# Shaping a minibinder against a PfkB-family carbohydrate kinase

The target is a carbohydrate kinase PfkB domain-containing protein from Eubacteriales, or possibly one domain of it. Its site combines a helical surface, a neighbouring strand and a loop near the C-terminus.

Target sequence: MPVYTCAGCHLKSPFLNSTIRVKNVTGRKRRPIQRNGGLFLTQPYIAGIGGANVDIHGQSFAPLIMRDSNPGRLHLSMGGVMRNILDNLTRLGEACQIVTAVGDDAYGQMLRTGCQALGMGTEGMLTRPGHSSSTYISIMDSAGDMLVAMSDMRILTEMDEGFVAGQLELLNGAELVVCDGNLSASALNYLTAHCTAPLCVDPVSTTWARKLVPILGRFDTIKPNRLEMEILADMPIATEEDLEEACTRVLAAGVRRVFVSLGADGIYYKGPGGSIHRRSRRFDQMVNATGAGDATMAGILHATRKGLSESEILDWALGAGLVAISGKDTINPDMSEEAIHQMIKEYVK

The starting binder, 94 residues long: ESMKERALKNLQKTFKLSEEMQKELLEIYDKYLGNGKKMTEKEQEEFAEEIQKVFKKYGVSDSSAFLFLSVFFSILGSDLALEFFLKYLKAISS

Co-folded model of the target and the binder:
């Protein structure tokens, strides 16, 4: 399957570029390509601002003995909602720039090196001396059930208004910007008030979705689950009629498109052309649902960049989610356009 | 170009490996991972040993080698990352 979303772009100095974009795939004017930190970007890119962390997962060989050392298997991997979305996008062939904060520690070095190895631009990945990189540790019993987890995400406080302001040139040069709820309310308010590229957001959780309510209409695209959508629309959602009303409220606030993820019930979409409830056939190859939302967002963004119809974007969103859940890892290492096409063919059409 | 090939090329660039070292690493890659080949457990040990020898030959520190390999196999999937790391530790202790 050909990849055509990365057409040639204007090669100009960011501040001397007189070229005016007429339109991008979202109907908004596309910004001239800008130099970022001495890097001269020659092609359209997606910028993502949000969380990146190192995940440590342990599983005991035997039933856990509390308050004791338990022999087991440890696994370390790269995570974070924004890093995961961009990871999927780079595997789909998109040029991506990650905007985040990492510590001056071994985990920060791993995150930077990993994003570089995937092919992401890391000029917006700033090292914060004296801070620890975000980490998440989960311990599972021998049956694989999570017993306890701990997170250290204190570095997120470094992603404040000043951090966003320092990255605006990179963000405003992007064709699309995706952000997540890891950003503080003040950082999100600043970002949404000053970013000139179309903004897409992953609420991440019901708690963090509340931060989006005062600024809801500033987003082009939102991908909530049902519970997050209840918060954004300020109503309970039990029926498809409730979904339609909730989507109508969100669009009335100024959002151009909303994709409500419904797990096994697919995606309920509303945009300028109306509402679509896209479902898949029953999927019998589920291995791990972790990361499905991140892959779904990547599918939406990739299909949007390709200029596909809203119906096709939904196919890609569902297909990407199915690829993710068919593998054991948060990022399916086989994620690709071909893998998505195969899922669409088998389970969506 | 597969994600495995792209990750390997980007890591070699990130670590600023010499062209000679890059060629040797690519030959090892082709031997064990070319054409989408999956490694047996014994092949994983041999791969780790061959990679470690190249890093030692070119004077790359053990910490840089660990970072390189840890990232590379994290990108390839969780089943390979820890097992390869342990096999690599075995190789450097010999």
């Amino acid at each position: 399957m050909p990849v055509y979303t990365c057409a040639g772009c204007h090669l100009k100095s960011p501040f001397l570029n007189s070229t005016i974009r007429v339109k991008n795939v979202t109907g908004r004017k596309r910004r001239p390509i800008q130099r970022n930190g001495g890097l001269f970007l020659t092609q359209p890119y997606i910028a993502g601002i949000g969380g990146a962390n190192v995940d440590i997962h342990g599983q005991s060989f035997a039933p856990l003995i509390m308050r004791d050392s338990n022999p087991g298997r440890l696994h370390l991997s790269m995570g974070g909602v924004m890093r995961n979305i961009l990871d999927n996008l780079t595997r789909l062939g998109e040029a991506c720039q990650i905007v985040t904060a990492v510590g001056d520690d071994a985990y920060g070095q791993m995150l930077r090196t990993g994003c570089q190895a995937l092919g992401m631009g890391t000029e917006g990945m700033l090292t914060r001396p004296g801070h620890s990189s975000s980490t998440y540790i989960s311990i599972m019993d021998s049956a694989g059930d999570m017993l306890v987890a701990m997170s250290d995400m204190r570095i997120l406080t470094e992603m404040d208004e000043g951090f966003v302001a320092g990255q605006l040139e990179l963000l405003n040069g992007a064709e699309l910007v995706v952000c997540d709820g890891n950003l503080s309310a003040s950082a999100l308010n600043y970002l949404t008030a000053h970013c000139t590229a179309p903004l897409c957001v992953d609420p991440v959780s019901t708690t963090w979705a509340r931060k989006l309510v005062p600024i809801l209409g500033r987003f082009d695209t939102i991908k909530p689950n049902r519970l997050e959508m209840e918060i954004l629309a300020d109503m309970p959602i039990a029926t498809e009629e409730d979904l339609e009303e909730a989507c109508t409220r969100v669009l009335a606030a100024g959002v151009r498109r909303v994709f409500v993820s419904l797990g096994a019930d697919g995606i309920y979409y509303k945009g300028p052309g109306g509402s679509i409830h896209r479902r898949s056939r029953r999927f019998d190859q589920m291995v791990n649902a972790t990361g499905a939302g991140d892959a779904t967002m990547a599918g939406i963004l990739h299909a949007t960049r390709k200029g596909l119809s809203e119906s096709e974007i939904l196919d890609w969103a569902l297909g990407a989610g199915l690829v993710a859940i068919s593998g054991k890892d948060t990022i399916n290492p086989d994620m690709s356009e071909e893998a998505i096409h195969q899922m669409i063919k088998e389970y969506v059409k | 170009e597969s994600m495995k090939e792209r990750a390997l090329k980007n890591l070699q660039k990130t670590f600023k490996l010499s062209e000679e070292m890059q060629k040797e690493l690519l030959e090892i890659y082709d031997k064990y991972l070319g054409n989408g080949k999956k490694m047996t457990e014994k092949e994983q040990e041999e791969f780790a040993e061959e990679i470690q020898k190249v890093f030692k030959k070119y004077g790359v520190s053990d910490s840089s080698a660990f970072l390189f390999l840890s990232v590379f196999f994290s990108i390839l999937g969780s089943d390979l990352a820890l097992e390869f790391f342990l096999k690599y530790l075995k190789a450097i202790s010999s």

All structures and binding outcomes here come from computation, and none has been tested at the bench. Each mutant is compared with the template, meaning the best design so far.

At the outset, binder helices 1 and 4 lie against the target helix carrying Met110, Thr113 and Ala117. Binder helix 5 reaches target Leu74 on the strand and Lys328 in the loop.

## Helix 4 and its neighbours

The first mutant changes binder glycine 77 to aspartate and leucine 82 to isoleucine, and predicted recognition of the target is poorer. In the template, Gly77 grazes target Asp329 and Leu82 rests on target Leu74. The mutant cannot be placed reliably, so its contacts are unknown. A carboxylate beside Asp329 might be repelled, but either swap could be responsible.

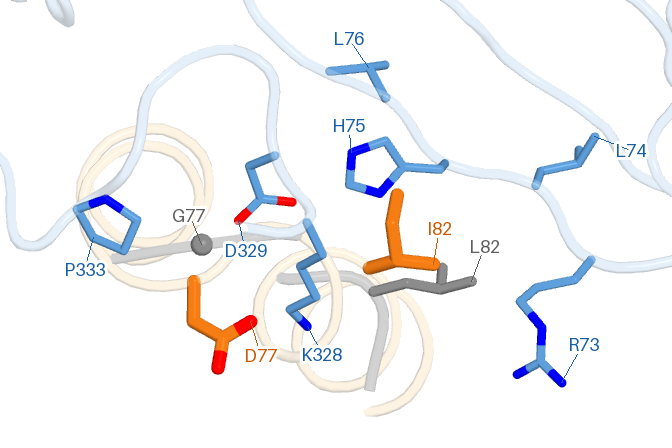
Glycine 77 to aspartate and leucine 82 to isoleucine near target Leu74, Lys328 and Asp329, with old side chains gray, new ones orange and target residues blue. In every panel, a dashed line is a polar contact in that particular model; the text counts only contacts that most of the models share.

Swapping asparagine 10 to aspartate together with valine 71 to proline is predicted to strongly disfavor complex formation. Binder Asn10 hydrogen-bonds to the backbone of target Ala117, while binder Val71 sits against target Met110, Thr113 and Gly114. No convincing pose emerges for the mutant. Aspartate lacks asparagine's side-chain hydrogen-bond donor and proline tends to break helices, so both are suspects.

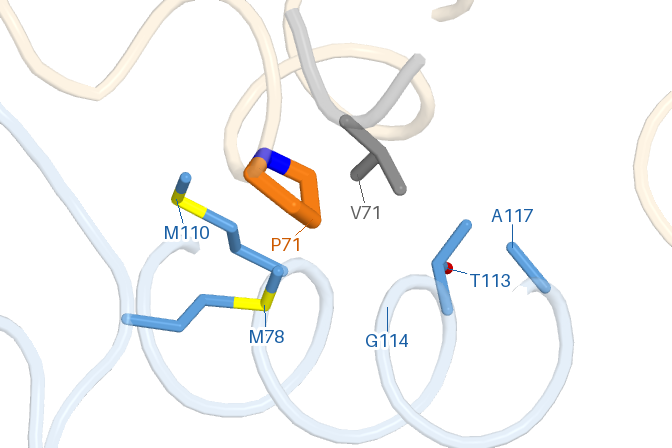
Valine 71 to proline, laid onto the template's pose, with target Met110, Thr113 and Gly114.

With arginine 6 to alanine and leucine 67 to isoleucine, the design is modelled as a severely compromised binder. Binder Arg6 donates a hydrogen bond to the backbone of target Thr90, and binder Leu67 nestles against target Gln109, Met110 and Thr113. Alanine cannot make that bond, and isoleucine branches closer to the backbone. The mutant's placement is uncertain, and the two effects cannot be separated.

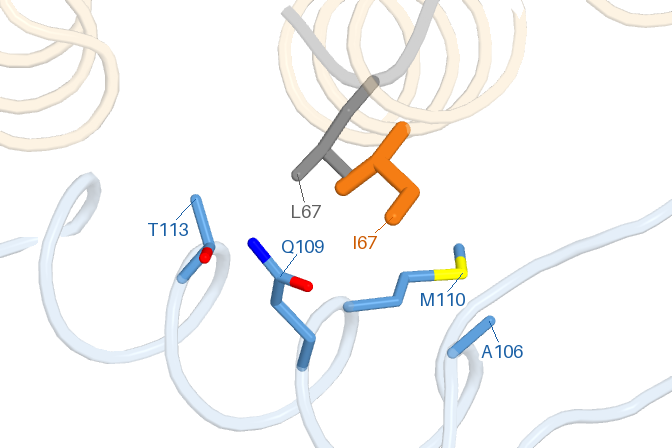
Leucine 67 to isoleucine beside target Gln109, Met110 and Thr113.

For leucine 67 to phenylalanine alone, the computed binding verdict is much worse. Leucine's packing against target Gln109, Met110 and Thr113 gives way to a complex with no dependable pose. Both side chains are hydrophobic, so I infer that this spot is particular about shape.

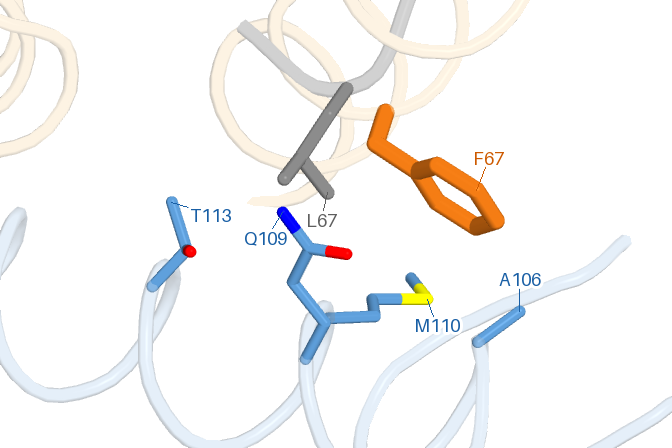
Leucine 67 to phenylalanine beside target Gln109, Met110 and Thr113.

## Helix 1 along the target helix

Once threonine 14 is swapped to valine, the binder is predicted to hold the target much more tightly. Binder Thr14 only brushes target Gln116, whereas Val14 packs against it. Replacing a hydroxyl with a methyl keeps the size and probably suits the nonpolar stem of the glutamine. This mutant becomes the template.

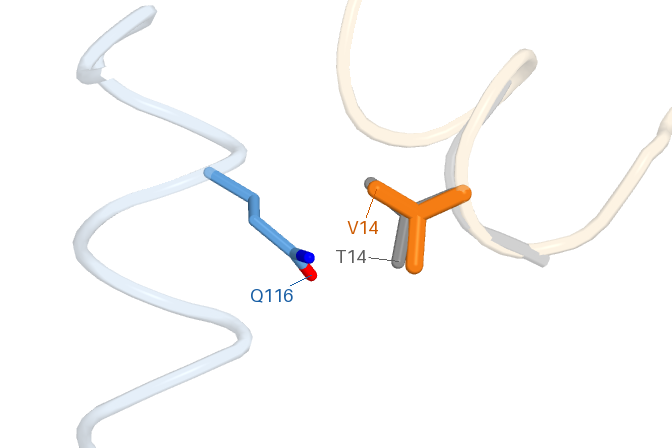
Threonine 14 to valine next to target Gln116.

In the phenylalanine 15 to histidine mutant, modelled recognition is far better. Binder Phe15 packs against target Thr113, which His15 scarcely reaches, so the local contact does not explain the gain. Elsewhere, binder Lys38 gains a salt bridge to target Asp334, binder Asp79 a hydrogen bond to target His75, and binder Leu82 packing on target Leu76. Binder Arg6 loses its bond to target Thr90, and binder Leu67 its contact with target Met110. Perhaps the smaller ring lets the binder settle toward the strand and loop. His15 is carried forward.

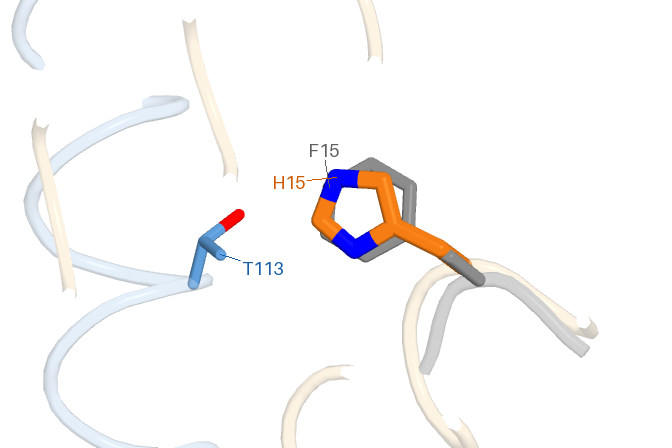
Phenylalanine 15 to histidine next to target Thr113.

Alanine 7 to valine, paired with leucine 86 to glutamine, is expected to favor complex formation. Binder Val7 packs on target Ala117, which the alanine hardly met, while position 86 has no lasting target contact either way. Some packing disappears: binder Met3, Val71 and Ile75 release target Leu118, Gly114 and Ala117, respectively. Valine filling a small gap is a plausible explanation, but neither swap is tested alone. Both enter the template.

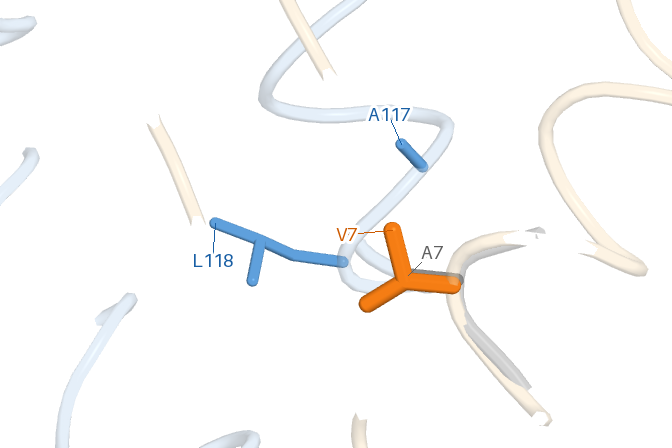
Alanine 7 to valine near target Ala117 and Leu118.

## The strand and the Ala117 patch

The mutant with lysine 4 to proline and leucine 82 to alanine behaves, in prediction, much like the template. Binder position 4 stays clear of the target in both. Binder Ala82 still touches target Leu74 but no longer reaches Leu76, which suggests that this particular contact is dispensable. The template is unchanged.

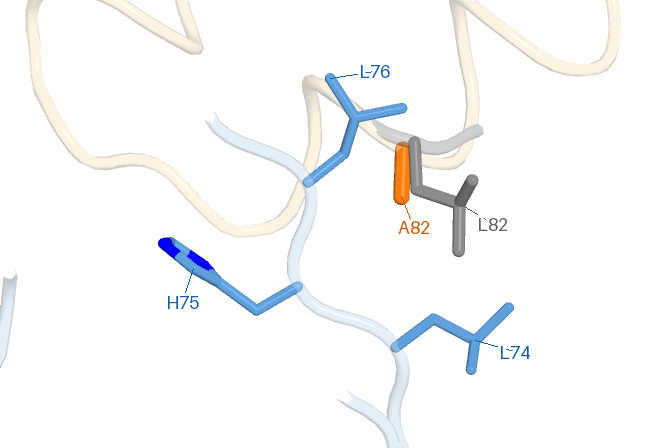
Leucine 82 to alanine over target Leu74, His75 and Leu76.

The computed verdict on asparagine 10 to tyrosine is a large drop in binding. The ring spreads over target Thr113, Gln116 and Ala117, but the hydrogen bond to the Ala117 backbone is gone. Binder Val7 and Leu11 also leave Ala117, and binder Met3 leaves target Arg91. New contacts from binder Arg6 to target Thr90 and Leu118, and from binder Val71 to target Gly114, do not compensate. The bulky ring may be prying helix 1 out of its seat.

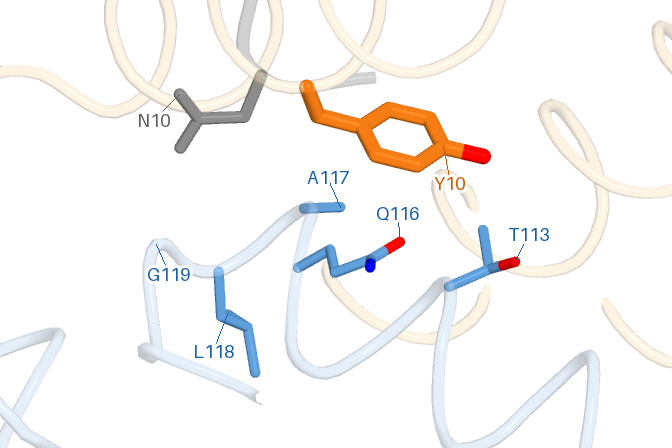
Asparagine 10 to tyrosine among target Thr113, Gln116 and Ala117.

After leucine 82 is changed to arginine, the binder is expected to hold the target about as well as before. Arg82 packs on target Leu74 and Leu76 just as the leucine does, presumably through its aliphatic stem. With no clear gain, leucine stays.

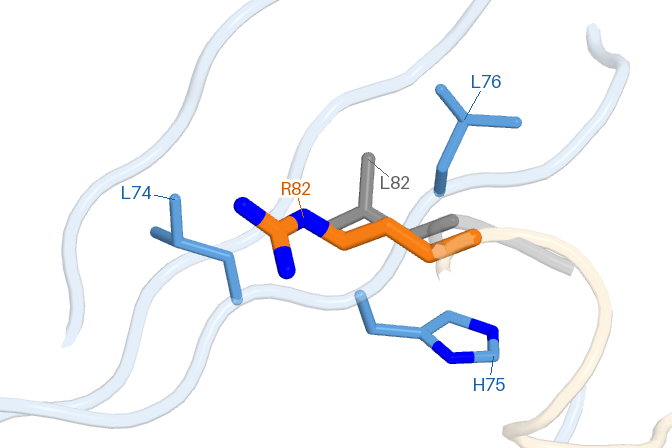
Leucine 82 to arginine over target Leu74, His75 and Leu76.

In the leucine 11 to methionine mutant, predicted recognition is poorer. Both binder side chains lie against target Ala117 and nothing else shifts, so the contacts offer no explanation. Methionine's greater flexibility may make it costlier to hold in place.

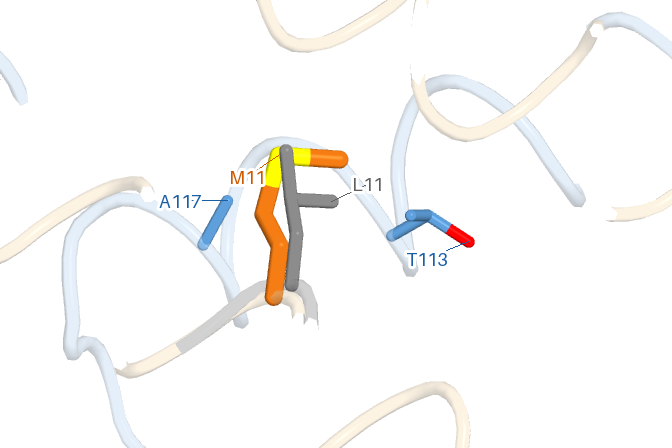
Leucine 11 to methionine near target Thr113 and Ala117.

Asparagine 10 to alanine likely disfavors complex formation, according to the modelling. Binder Ala10 keeps the packing on target Ala117 but cannot hydrogen-bond to its backbone, and binder Met3 again slips off target Arg91. Since alanine adds no bulk, the asparagine's amide appears to be doing useful work.

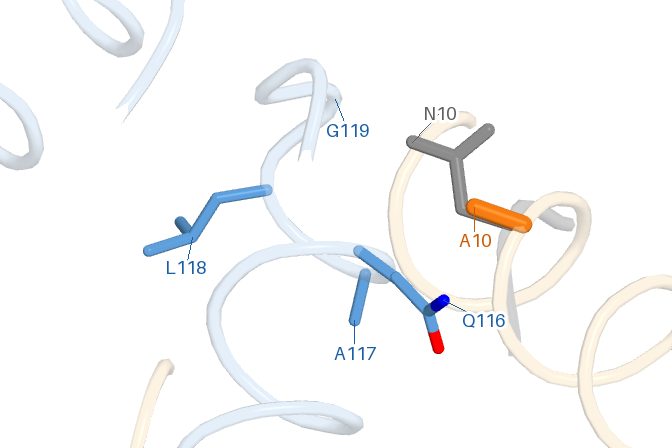
Asparagine 10 to alanine beside target Gln116, Ala117, Leu118 and Gly119.

## Helix 5 and the end of the target helix

Leucine 89 to threonine gives a binder predicted to be roughly equivalent to the template. Either side chain merely skims target Ala106, as one would expect at the rim of an interface. The backbone hydrogen bond from binder Ile75 to target Arg91 drops out with little apparent cost. The swap is not kept.

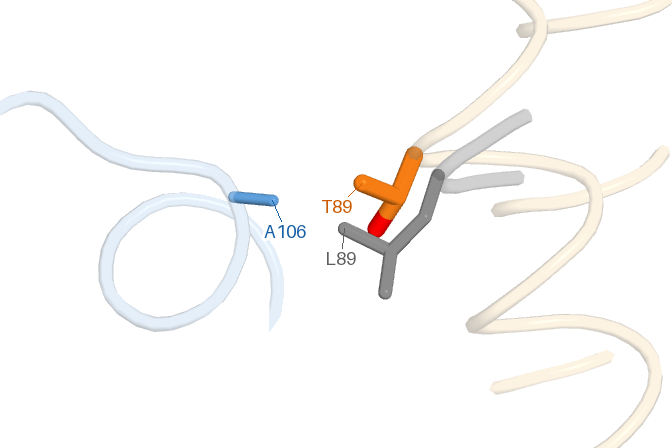
Leucine 89 to threonine near target Ala106.

For asparagine 10 to glutamate with leucine 76 to isoleucine, the modelled binding verdict is far worse. In the template, binder Asn10 bonds to the backbone of target Ala117, and binder Leu76 is only glancingly near target Pro333. The mutant finds no trustworthy pose. A carboxylate would be unwelcome among the carbonyls at a helix end, though the isoleucine may share the blame.

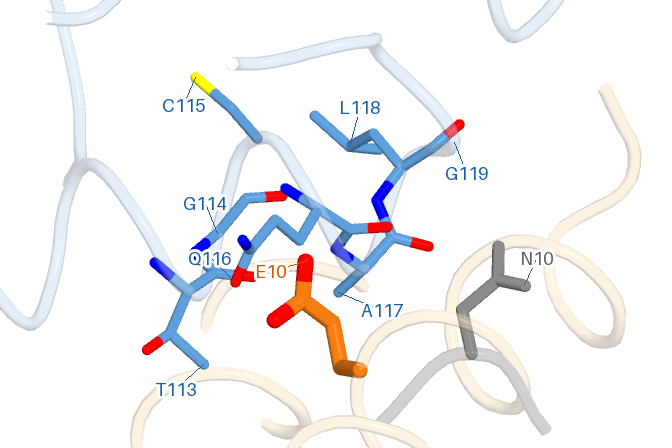
Asparagine 10 to glutamate, laid onto the template's pose, with target Gln116, Ala117, Leu118 and Gly119.

With asparagine 10 changed to histidine, the binder is predicted to grip more loosely. His10 keeps both the packing and the backbone hydrogen bond at target Ala117 and extends both to Gly119, while binder Val71 regains target Gly114. These richer contacts do not account for the decline. Taking all the swaps here together, I suspect the position needs asparagine's compact shape as well as its donor.

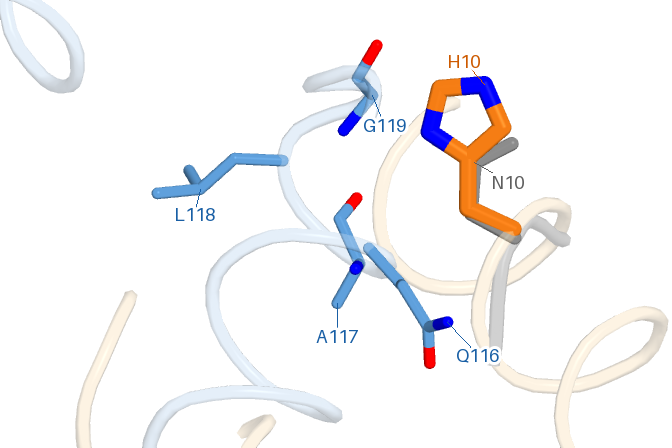
Asparagine 10 to histidine beside target Gln116, Ala117, Leu118 and Gly119.

## The resulting complex

The best design carries alanine 7 to valine, threonine 14 to valine, phenylalanine 15 to histidine and leucine 86 to glutamine. It is predicted to bind far better than the starting design, with a confidently modelled interface.

Its sequence: ESMKERVLKNLQKVHKLSEEMQKELLEIYDKYLGNGKKMTEKEQEEFAEEIQKVFKKYGVSDSSAFLFLSVFFSILGSDLALEFFQKYLKAISS

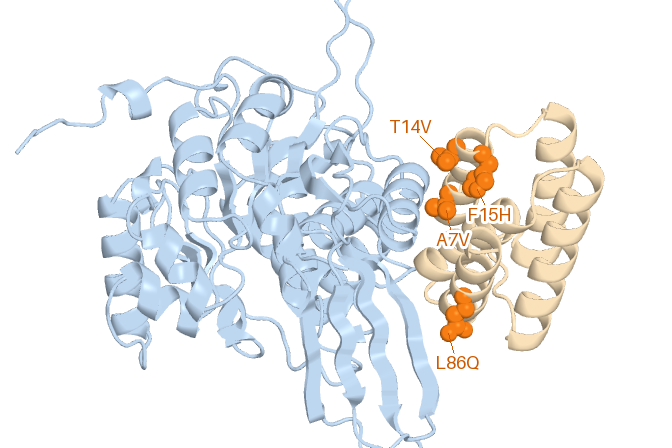
The whole final complex, with the target pale blue, the binder pale orange and side chains that differ from the start as orange spheres.

## What this target wants

Along the target helix, the predictions favor modest aliphatic side chains: binder Val7 and Leu11 on Ala117, Val14 on Gln116, Val71 on Thr113, Ile75 on Leu118, and Leu67 against Gln109, Met110 and Thr113. They prefer asparagine at binder position 10, bonded to the Ala117 backbone, and histidine over phenylalanine at 15.

Binder Phe85 covers target Leu76, Ala106, Tyr107 and Met110, while salt bridges join binder Lys38 to target Asp334 and binder Asp79 to target Arg73. None of these binder positions is varied, so their importance is inferred from the model. Binder positions 4, 82 and 89 look comparatively forgiving.

The predictions argue against tyrosine, histidine or alanine at binder position 10, methionine at 11 and phenylalanine at 67. Acids at 10 or 77 and proline at 71 also look risky, though each appears only alongside another swap. Overall, a close fit seems to count for more here than added bulk or extra contacts.